# Mutations in a minibinder against Enterococcus 5-formyltetrahydrofolate cyclo-ligase

The target was 5-formyltetrahydrofolate cyclo-ligase from Enterococcus.

Target sequence: MTKQQLREQVLYALTRYSQTQEKHDEECHLGAKLLASPSFKQARSIGIYRSMAHEVDTWPIIQEALKTKQVSVPVVKQKRLVFQEIFPDTQYEKSNFGILEPMDAPEIVPETLDLLIVPGVAFTQSGKRLGYGGGYYDRFLTANAHTTISLAMQLQLVSEEILPIEAHDQRIQQILTV

Starting binder: SLKEFARGIAEQLRDAPPSDDEDQNRAVRNAVAAAERLAQVLENGDEENTPEATTDFIRAYLPFLAEKY

In silico complex, binder last:
């Protein structure tokens, strides 16, 4: 099975799952587990993606983090992943891909991020991650050392054998599941 | 619902400003068409064609997800 075939298979399952009460229950439990974790509680500055409908809903996590922490969201600019600081009153606009991006948001220096919440299509228990294919997080993580957590729903967990590791792939330090 | 998800994606992509890259503009039109077909198949209760329409939508939409992350 190729990486692309695996992406399509998992995204197919996630798209159908996105309509279910089970998805809602699982993502709520994942959010609660993240908020209670020592890494999250200790972080002063976090990077976290604004989720799409097929992903774990990160918006409640972002809203809670904004009460006490510096929060930054990823944006792709000139083929690079940058993080832009957001605030409770930040306004958003749609990008050329129909994705919400913060308006007038300052870039942060990557070294200030204490914790990075990393998205993916699929994960292994050992911390391997299958991304969407753009390589943006792979390059960002190679250039920057961070504490990393990914939120994985059960259907995103795959066996080690079907997700081959490349020699220089960065592992996610913690794959959070419920 | 998946129907509403697909319609929402089609609407978001249609509302995006056009690009100078015609290959990108064509990819956007293809993704919109695939999303609308999935929504129509689901509206009609066409279970026979739902797997193919879903797969076509994922394949058309995945490149845009790759540009987000």
């Amino acid at each position: 099975m190729t990486k692309q075939q695996l992406r399509e298979q998992v995204l197919y399952a996630l798209t159908r799952y996105s309509q279910t009460q089970e998805k809602h229950d699982e993502e709520c439990h994942l959010g609660a587990k993240l908020l209670a974790s020592p890494s999250f509680k200790q972080a002063r500055s976090i990077g976290i993606y604004r989720s799409m409908a097929h992903e774990v809903d990160t918006w409640p996590i972002i809203q809670e983090a904004l009460k006490t922490k510096q929060v930054s969201v990823p944006v792709v600019k000139q083929k690079r992943l940058v993080f832009q600081e957001i605030f409770p009153d930040t306004q958003y606009e749609k990008s050329n891909f129909g994705i919400l991006e913060p308006m007038d948001a300052p870039e942060i220096v990557p070294e200030t991020l204490d914790l990075l919440i990393v998205p993916g299509v699929a994960f292994t228990q050992s911390g391997k991650r299958l991304g969407y294919g753009g390589g943006y997080y792979d390059r960002f993580l190679t250039a920057n050392a961070h504490t990393t957590i990914s939120l994985a729903m059960q259907l995103q967990l795959v066996s080690e054998e079907i997700l081959p590791i490349e020699a220089h792939d960065q592992r996610i330090q913690q794959i959070l599941t419920v | 619902s998946l129907k509403e998800f697909a319609r929402g994606i089609a609407e978001q992509l249609r509302d995006a400003p056009p690009s100078d890259d015609e290959d990108q503009n064509r990819a956007v039109r293809n993704a919109v068409a695939a999303a609308e077909r999935l929504a129509q198949v689901l509206e009609n209760g066409d279970e026979e064609n739902t797997p193919e329409a879903t797969t076509d939508f994922i394949r058309a939409y995945l490149p845009f997800l790759a540009e987000k992350y």

All structures and binding outcomes below are computational predictions, not measurements.

## 1. p.Val28Thr

Val28, in the binder's second helix, had no stable contact with the target. When p.Val28Thr was put into the binder, predicted affinity held. Threonine, similar in size but more polar, also made no lasting contact. The starting design remained the parent.

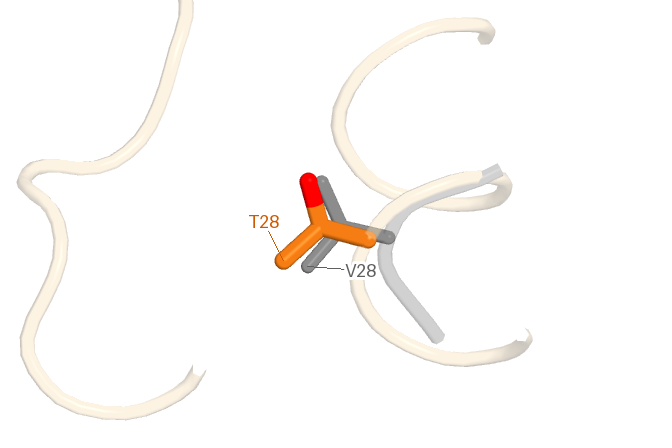
The p.Val28Thr site, with the old side chain gray and the new one orange; target residues, blue in close-ups, are too distant to be drawn. Each close-up shows one of several predicted models, with close polar atoms joined by dashes; some don't hold up in repeat predictions, and the text doesn't count them.

## 2. p.Asn44Asp/p.Arg59Asn

Binder Asn44, in helix 2, made no persistent target contact, whereas Arg59, in helix 3, lay against target Glu8 and formed a salt bridge with it. Together, the mutations impaired predicted binding and were dropped. Asp44 stayed off the interface, Asn59 only grazed Glu8, and binder Ile58 lost its contact with that glutamate. The missing charge pair was the likely cause, although this candidate did not isolate it.

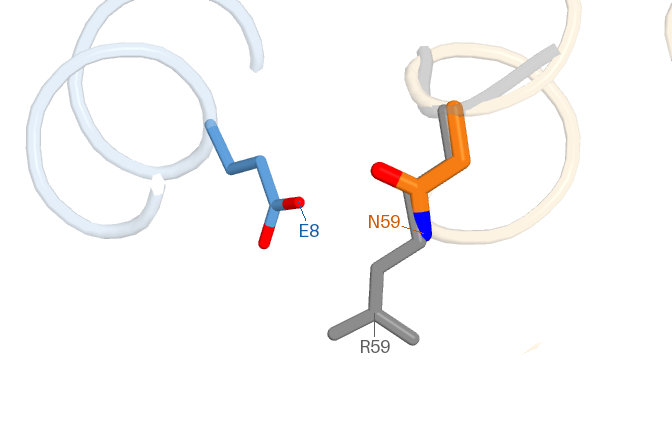
The p.Arg59Asn mutation beside target Glu8.

## 3. p.Arg59Asn

Here binder Arg59, the partner of target Glu8, was replaced alone. With this mutation, computed binding went down, and the parent was retained. Short, neutral asparagine could not reproduce the salt bridge. Binder Ile58 again left Glu8, and Glu67 lost its hydrogen bond to target Tyr136. A long cationic side chain appeared to suit this acidic spot.

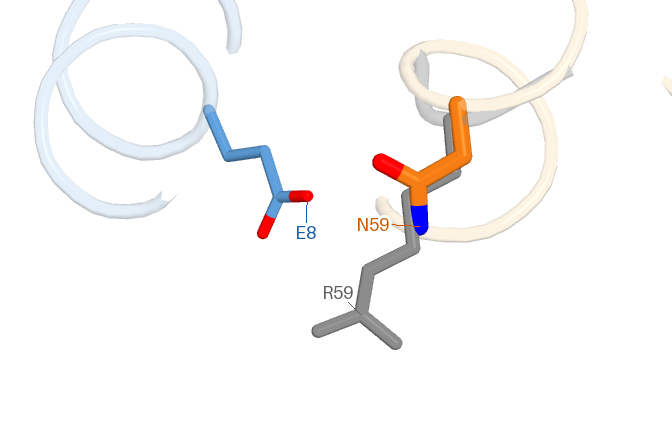
The single p.Arg59Asn mutation with target Glu8.

## 4. p.Gln12Leu

Gln12, in the binder's first helix, brushed target Lys94 and Gly98. The mutation was predicted to be binding-neutral. Leucine settled against target Gly98, and binder Ile58 reached target Thr15, but this added packing was apparently too little to matter. The parent did not change.

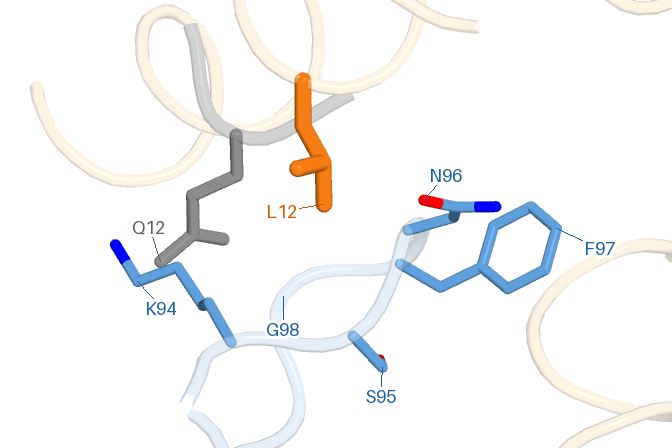
The p.Gln12Leu mutation beside the target loop from Lys94 to Gly98.

## 5. p.Gln12Leu/p.Arg59Asn

This candidate replaced both binder Gln12, at the edge of target Lys94 and Gly98, and Arg59, paired with target Glu8. In modelled binding, the variant was impaired, and it was discarded. Its placement on the target was too uncertain for contacts to be assigned. The single mutations pointed to the loss of Arg59 as the probable cause.

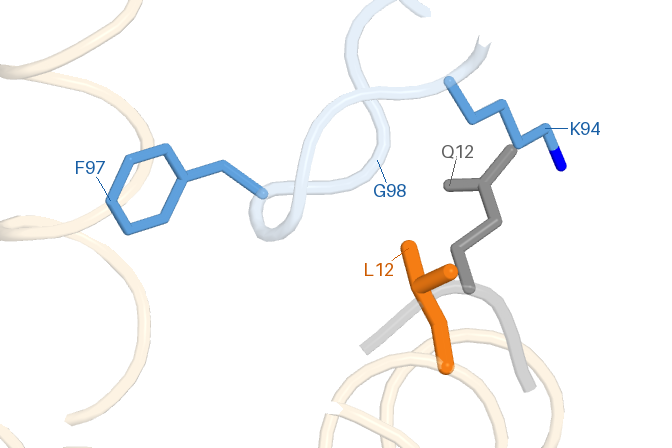
The p.Gln12Leu mutation with target Lys94, Phe97 and Gly98.

## 6. p.Ile9Gln/p.Leu65Trp

Binder Ile9, in helix 1, had no regular target partner. Leu65, in helix 3, sat among target Leu11, Met52, His54 and Tyr132. After both mutations, the interface was predicted to be far more stable, and this candidate became the parent.

Gln9 formed a hydrogen bond to the backbone of target Phe97, while Trp65 kept the leucine's neighbors and binder Ile58 slipped off target Glu8. The broad indole plausibly filled this largely hydrophobic site better, and the amide may have secured helix 1 to the target loop. This candidate could not separate the two contributions.

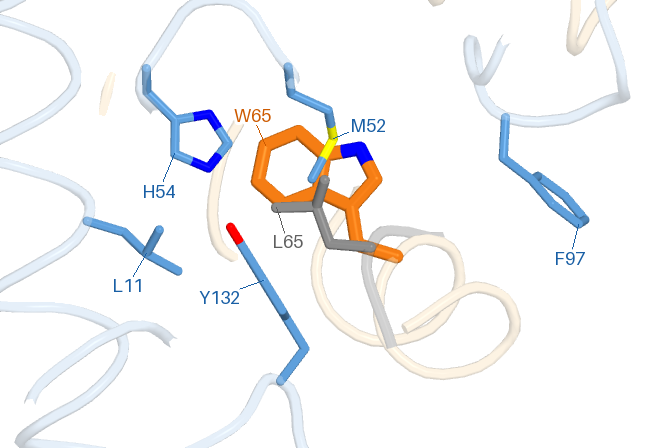
The p.Leu65Trp mutation among target Leu11, Met52, His54, Phe97 and Tyr132.

## 7. p.Lys68Tyr

Binder Lys68, at the end of helix 3, rested on target Ile99. With tyrosine in its place, predicted affinity held steady, and the parent was kept. The ring touched both Ile99 and Phe97 of the target, perhaps offering little beyond what lysine's aliphatic stem already supplied.

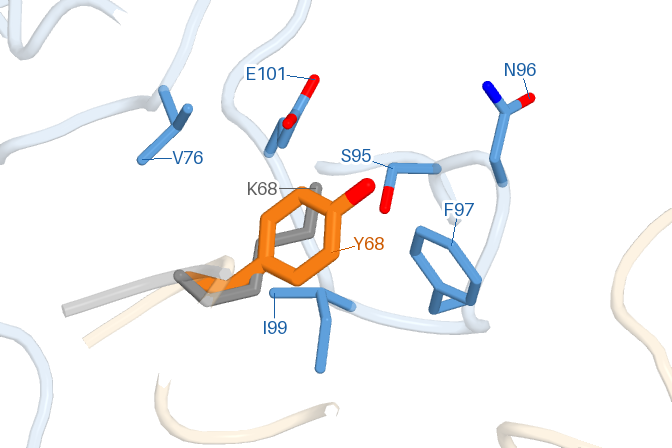
The p.Lys68Tyr mutation near target Phe97 and Ile99.

## 8. p.Leu13Trp/p.Tyr69Glu

Binder Leu13, in helix 1, contacted target Phe97. The C-terminal Tyr69 nestled against target Met52, Glu55 and Tyr132 and was hydrogen-bonded to Glu55. When introduced together, the mutations severely impaired predicted binding and were not carried forward.

Trp13 still met Phe97. Glu69 touched target Pro119 and Tyr132, but lost the hydrogen bond and brought a negative charge close to Glu55. Repulsion and the missing ring offered the likeliest explanation, though a cost from Trp13 could not be excluded.

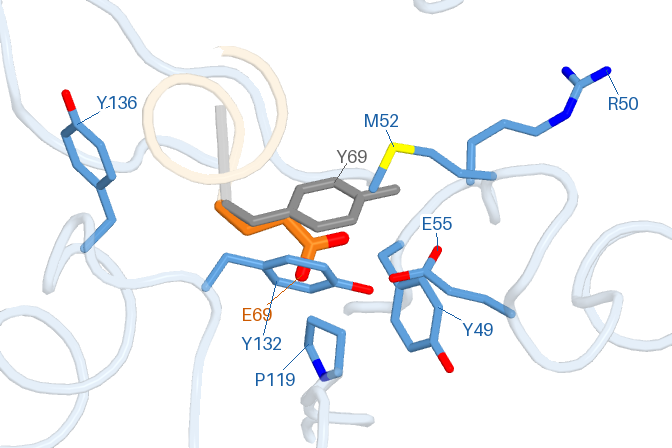
The p.Tyr69Glu mutation with target Met52, Glu55, Pro119 and Tyr132.

## 9. p.Trp65Ile

The parent's Trp65 spanned target Leu11, Met52, His54 and Tyr132. On mutation to isoleucine, computed binding fell, so tryptophan stayed. Ile65 reached only Met52 and Tyr132, and binder Ala66, Glu67 and Lys68 each lost a contact, despite some gains elsewhere. The smaller, β-branched side chain probably left the site underfilled.

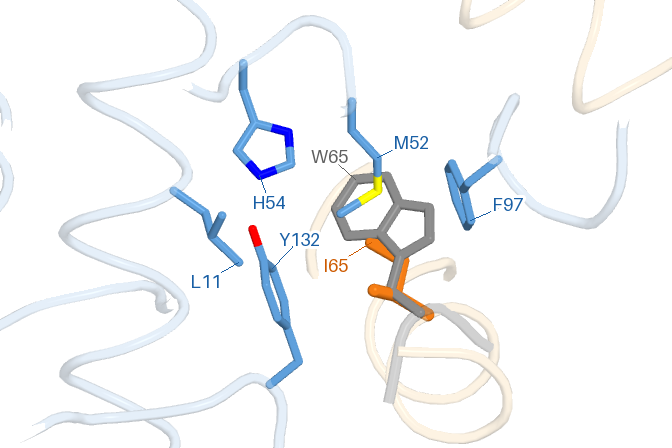
The p.Trp65Ile mutation among target Leu11, Met52, His54, Phe97 and Tyr132.

## 10. p.Leu62Met

Binder Leu62, in helix 3, lay against target Arg7, Leu11 and Tyr132. The mutation was neutral for predicted binding and was not adopted. Methionine kept Arg7 and Leu11 but exchanged Tyr132 for target Gln4 and Glu8. Binder Pro17 and Pro18 also gained backbone hydrogen bonds to target Asn96, without evident benefit. Either hydrophobic side chain seemed adequate at position 62.

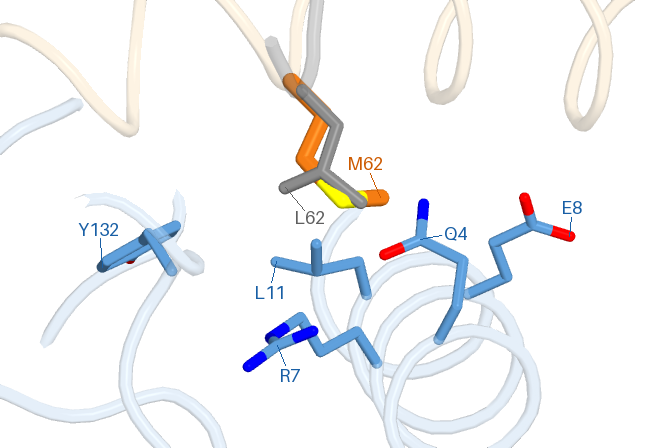
The p.Leu62Met mutation with target Gln4, Arg7, Glu8, Leu11 and Tyr132.

## 11. p.Gln9Ile/p.Arg26Glu

Binder Gln9 was hydrogen-bonded to the backbone of target Phe97, while Arg26, in helix 2, had no consistent target contact. Binding-wise, the variant was predicted to be heavily impaired, and the parent stood.

Neither new residue engaged the target. Binder Tyr61 acquired a hydrogen bond to the Phe97 backbone, but Leu62 lost target Leu11. Isoleucine's side chain cannot form hydrogen bonds, which suggested a role for Gln9, although the charge reversal at position 26 may also have contributed.

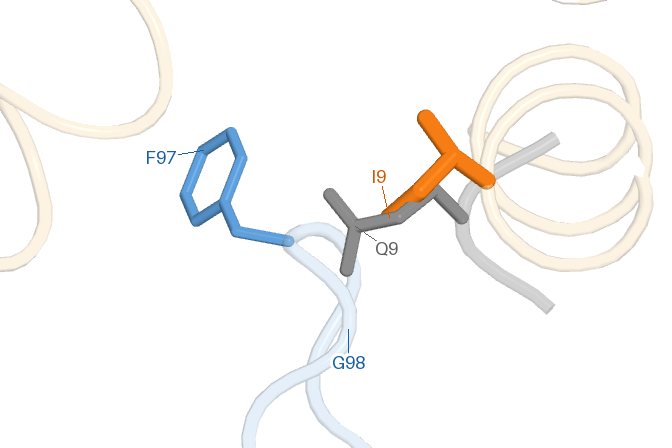
The p.Gln9Ile mutation beside target Phe97 and Gly98.

## 12. p.Ile58Tyr/p.Phe64Met

In the binder's third helix, Ile58 contacted target Leu11 and Tyr12, and Phe64 leaned on target Phe97. The modelled interface after these mutations was much less stable, and both were dropped.

Tyr58 kept both neighbors and added a hydrogen bond to target Thr15, and Met64 still touched Phe97. However, binder Arg59 no longer packed against target Glu8. Crowding by tyrosine or the loss of an aromatic pairing may have been responsible, but the contacts did not readily explain so large a decline.

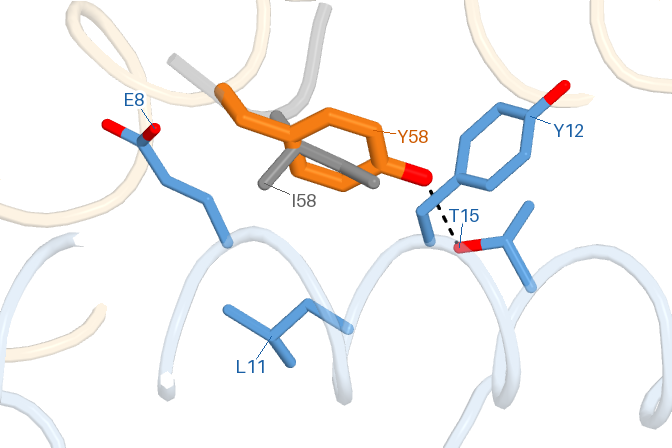
The p.Ile58Tyr mutation with target Glu8, Leu11, Tyr12 and Thr15.

## 13. p.Gln12Leu/p.Val28Thr

In the current parent, Gln12 lay against target Lys94 and Gly98 and was hydrogen-bonded to the Gly98 backbone. Binder Val28 had no stable target contact. With both mutations in place, predicted affinity rose, and the candidate became the parent.

Leu12 formed a hydrogen bond through its backbone to target Lys94, while Thr28 remained unengaged. Binder Phe5 gained target Ser18 and His54, and Ala16 gained Lys94, though Leu62 lost Leu11. Helix 1 may have seated more favorably. Each mutation had been neutral in the starting design, so the benefit might have depended on their combination or on Gln9 and Trp65.

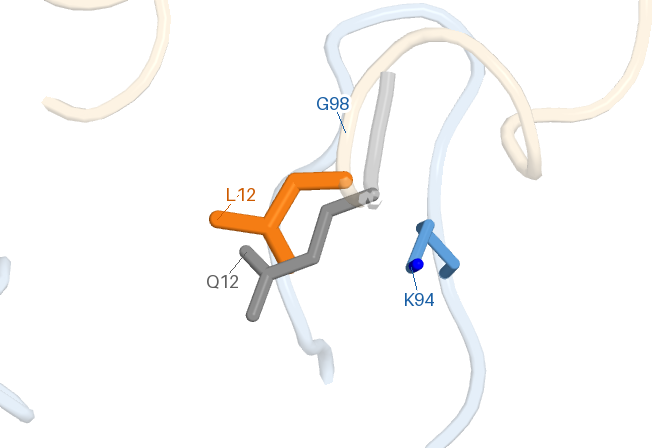
The p.Gln12Leu mutation with target Lys94 and Gly98, the old binder overlaid on the new pose.

## 14. p.Trp65Leu

Binder Trp65, still surrounded by target Leu11, Met52, His54 and Tyr132, was returned to leucine. This mutation greatly weakened predicted binding and was rejected. Leu65 retained only Met52 and Tyr132. The binder shifted, and its Phe5 lost target Thr15, Ser18 and His54. As the only mutation, it supported the inference that the large ring anchored this design.

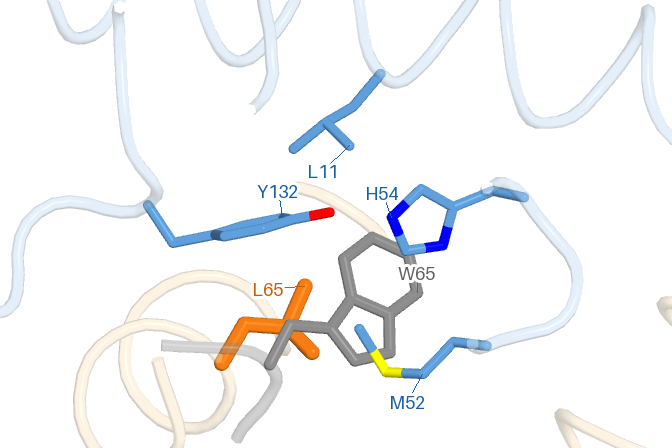
The p.Trp65Leu mutation among target Leu11, Met52, His54 and Tyr132.

## 15. p.Leu13Gln

Binder Leu13 by now only skimmed target Phe97 and Gly98. With glutamine there, computed binding went up, and the candidate became the parent.

Gln13 made no lasting contact itself, but the binder repositioned. Its Phe5 moved from target Thr15 and Ser18 to Phe97 and Gly98, Leu2 left Thr15, and Gln9 gained a hydrogen bond to the backbone of target Ser95. The effect was probably indirect, with a polar residue in place of an underused hydrophobic one letting helix 1 settle against the target loop.

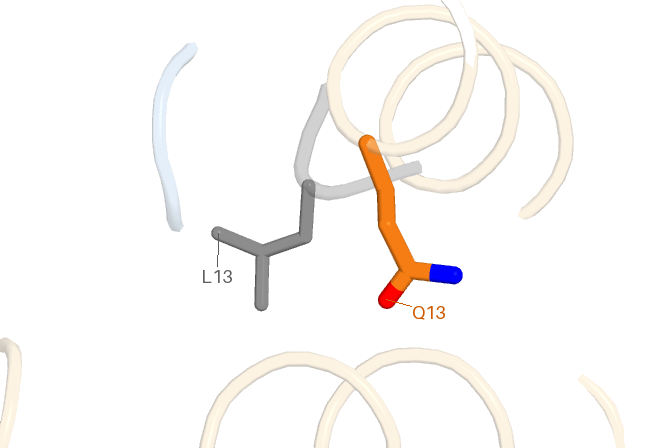
The p.Leu13Gln site, with the old binder overlaid on the new pose and no target residue near enough to be drawn.

## 16. p.Pro18Lys/p.Trp65Leu

Binder Pro18, in a loop, had no persistent target contact. Trp65 now touched target Leu11, Met52, His54, Phe97, Ile99 and Tyr132 and was hydrogen-bonded to the Phe97 backbone. The pair was a large loss for predicted binding and was discarded.

Lys18 stayed clear of the target, and Leu65 again held only Met52 and Tyr132. Binder Phe5 and Gln9 lost their recently gained loop contacts. Given candidate 14, removal of tryptophan was probably the main cause.

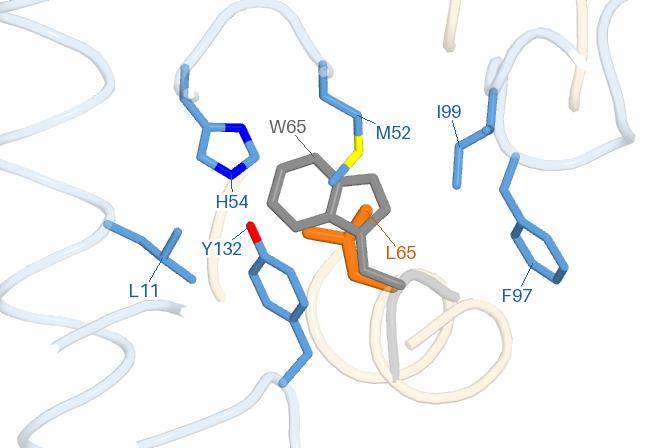
The p.Trp65Leu mutation with target Leu11, Met52, His54, Phe97, Ile99 and Tyr132.

## Final design and what the predictions favor

Candidate 15 was the best overall. It carried p.Ile9Gln/p.Gln12Leu/p.Leu13Gln/p.Val28Thr/p.Leu65Trp and was predicted to bind far better than the starting design, with a confidently modelled interface.

Final binder: SLKEFARGQAELQRDAPPSDDEDQNRATRNAVAAAERLAQVLENGDEENTPEATTDFIRAYLPFWAEKY

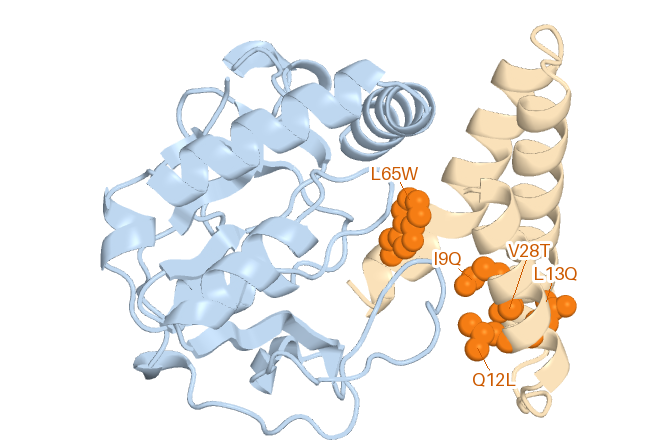
The final complex, with the target pale blue, the binder pale orange and side chains that differ from the start as orange spheres.

The predictions most clearly favored tryptophan at binder position 65, filling the site around target Leu11, Met52, His54 and Tyr132 and bonding to the Phe97 backbone. They also favored arginine at 59, opposite target Glu8. Paired mutations gave weaker support for glutamine at 9, bonding to the backbone of target Ser95 and Phe97, and tyrosine at 69, bonding to target Glu55.

Target Phe97 gathered binder Phe5, Thr28, Tyr61 and Phe64 in the final model, while hydrophobic residues at 58 and 62 covered target Leu11. Polar glutamine was preferred to leucine at 13, and Leu12 and Thr28 helped as a pair in an already improved parent. Positions 62 and 68 tolerated methionine and tyrosine, respectively.

The predictions argued against smaller aliphatic residues at 65, a short neutral residue at 59, the Tyr58/Met64 combination and, probably, a negative charge facing target Glu55.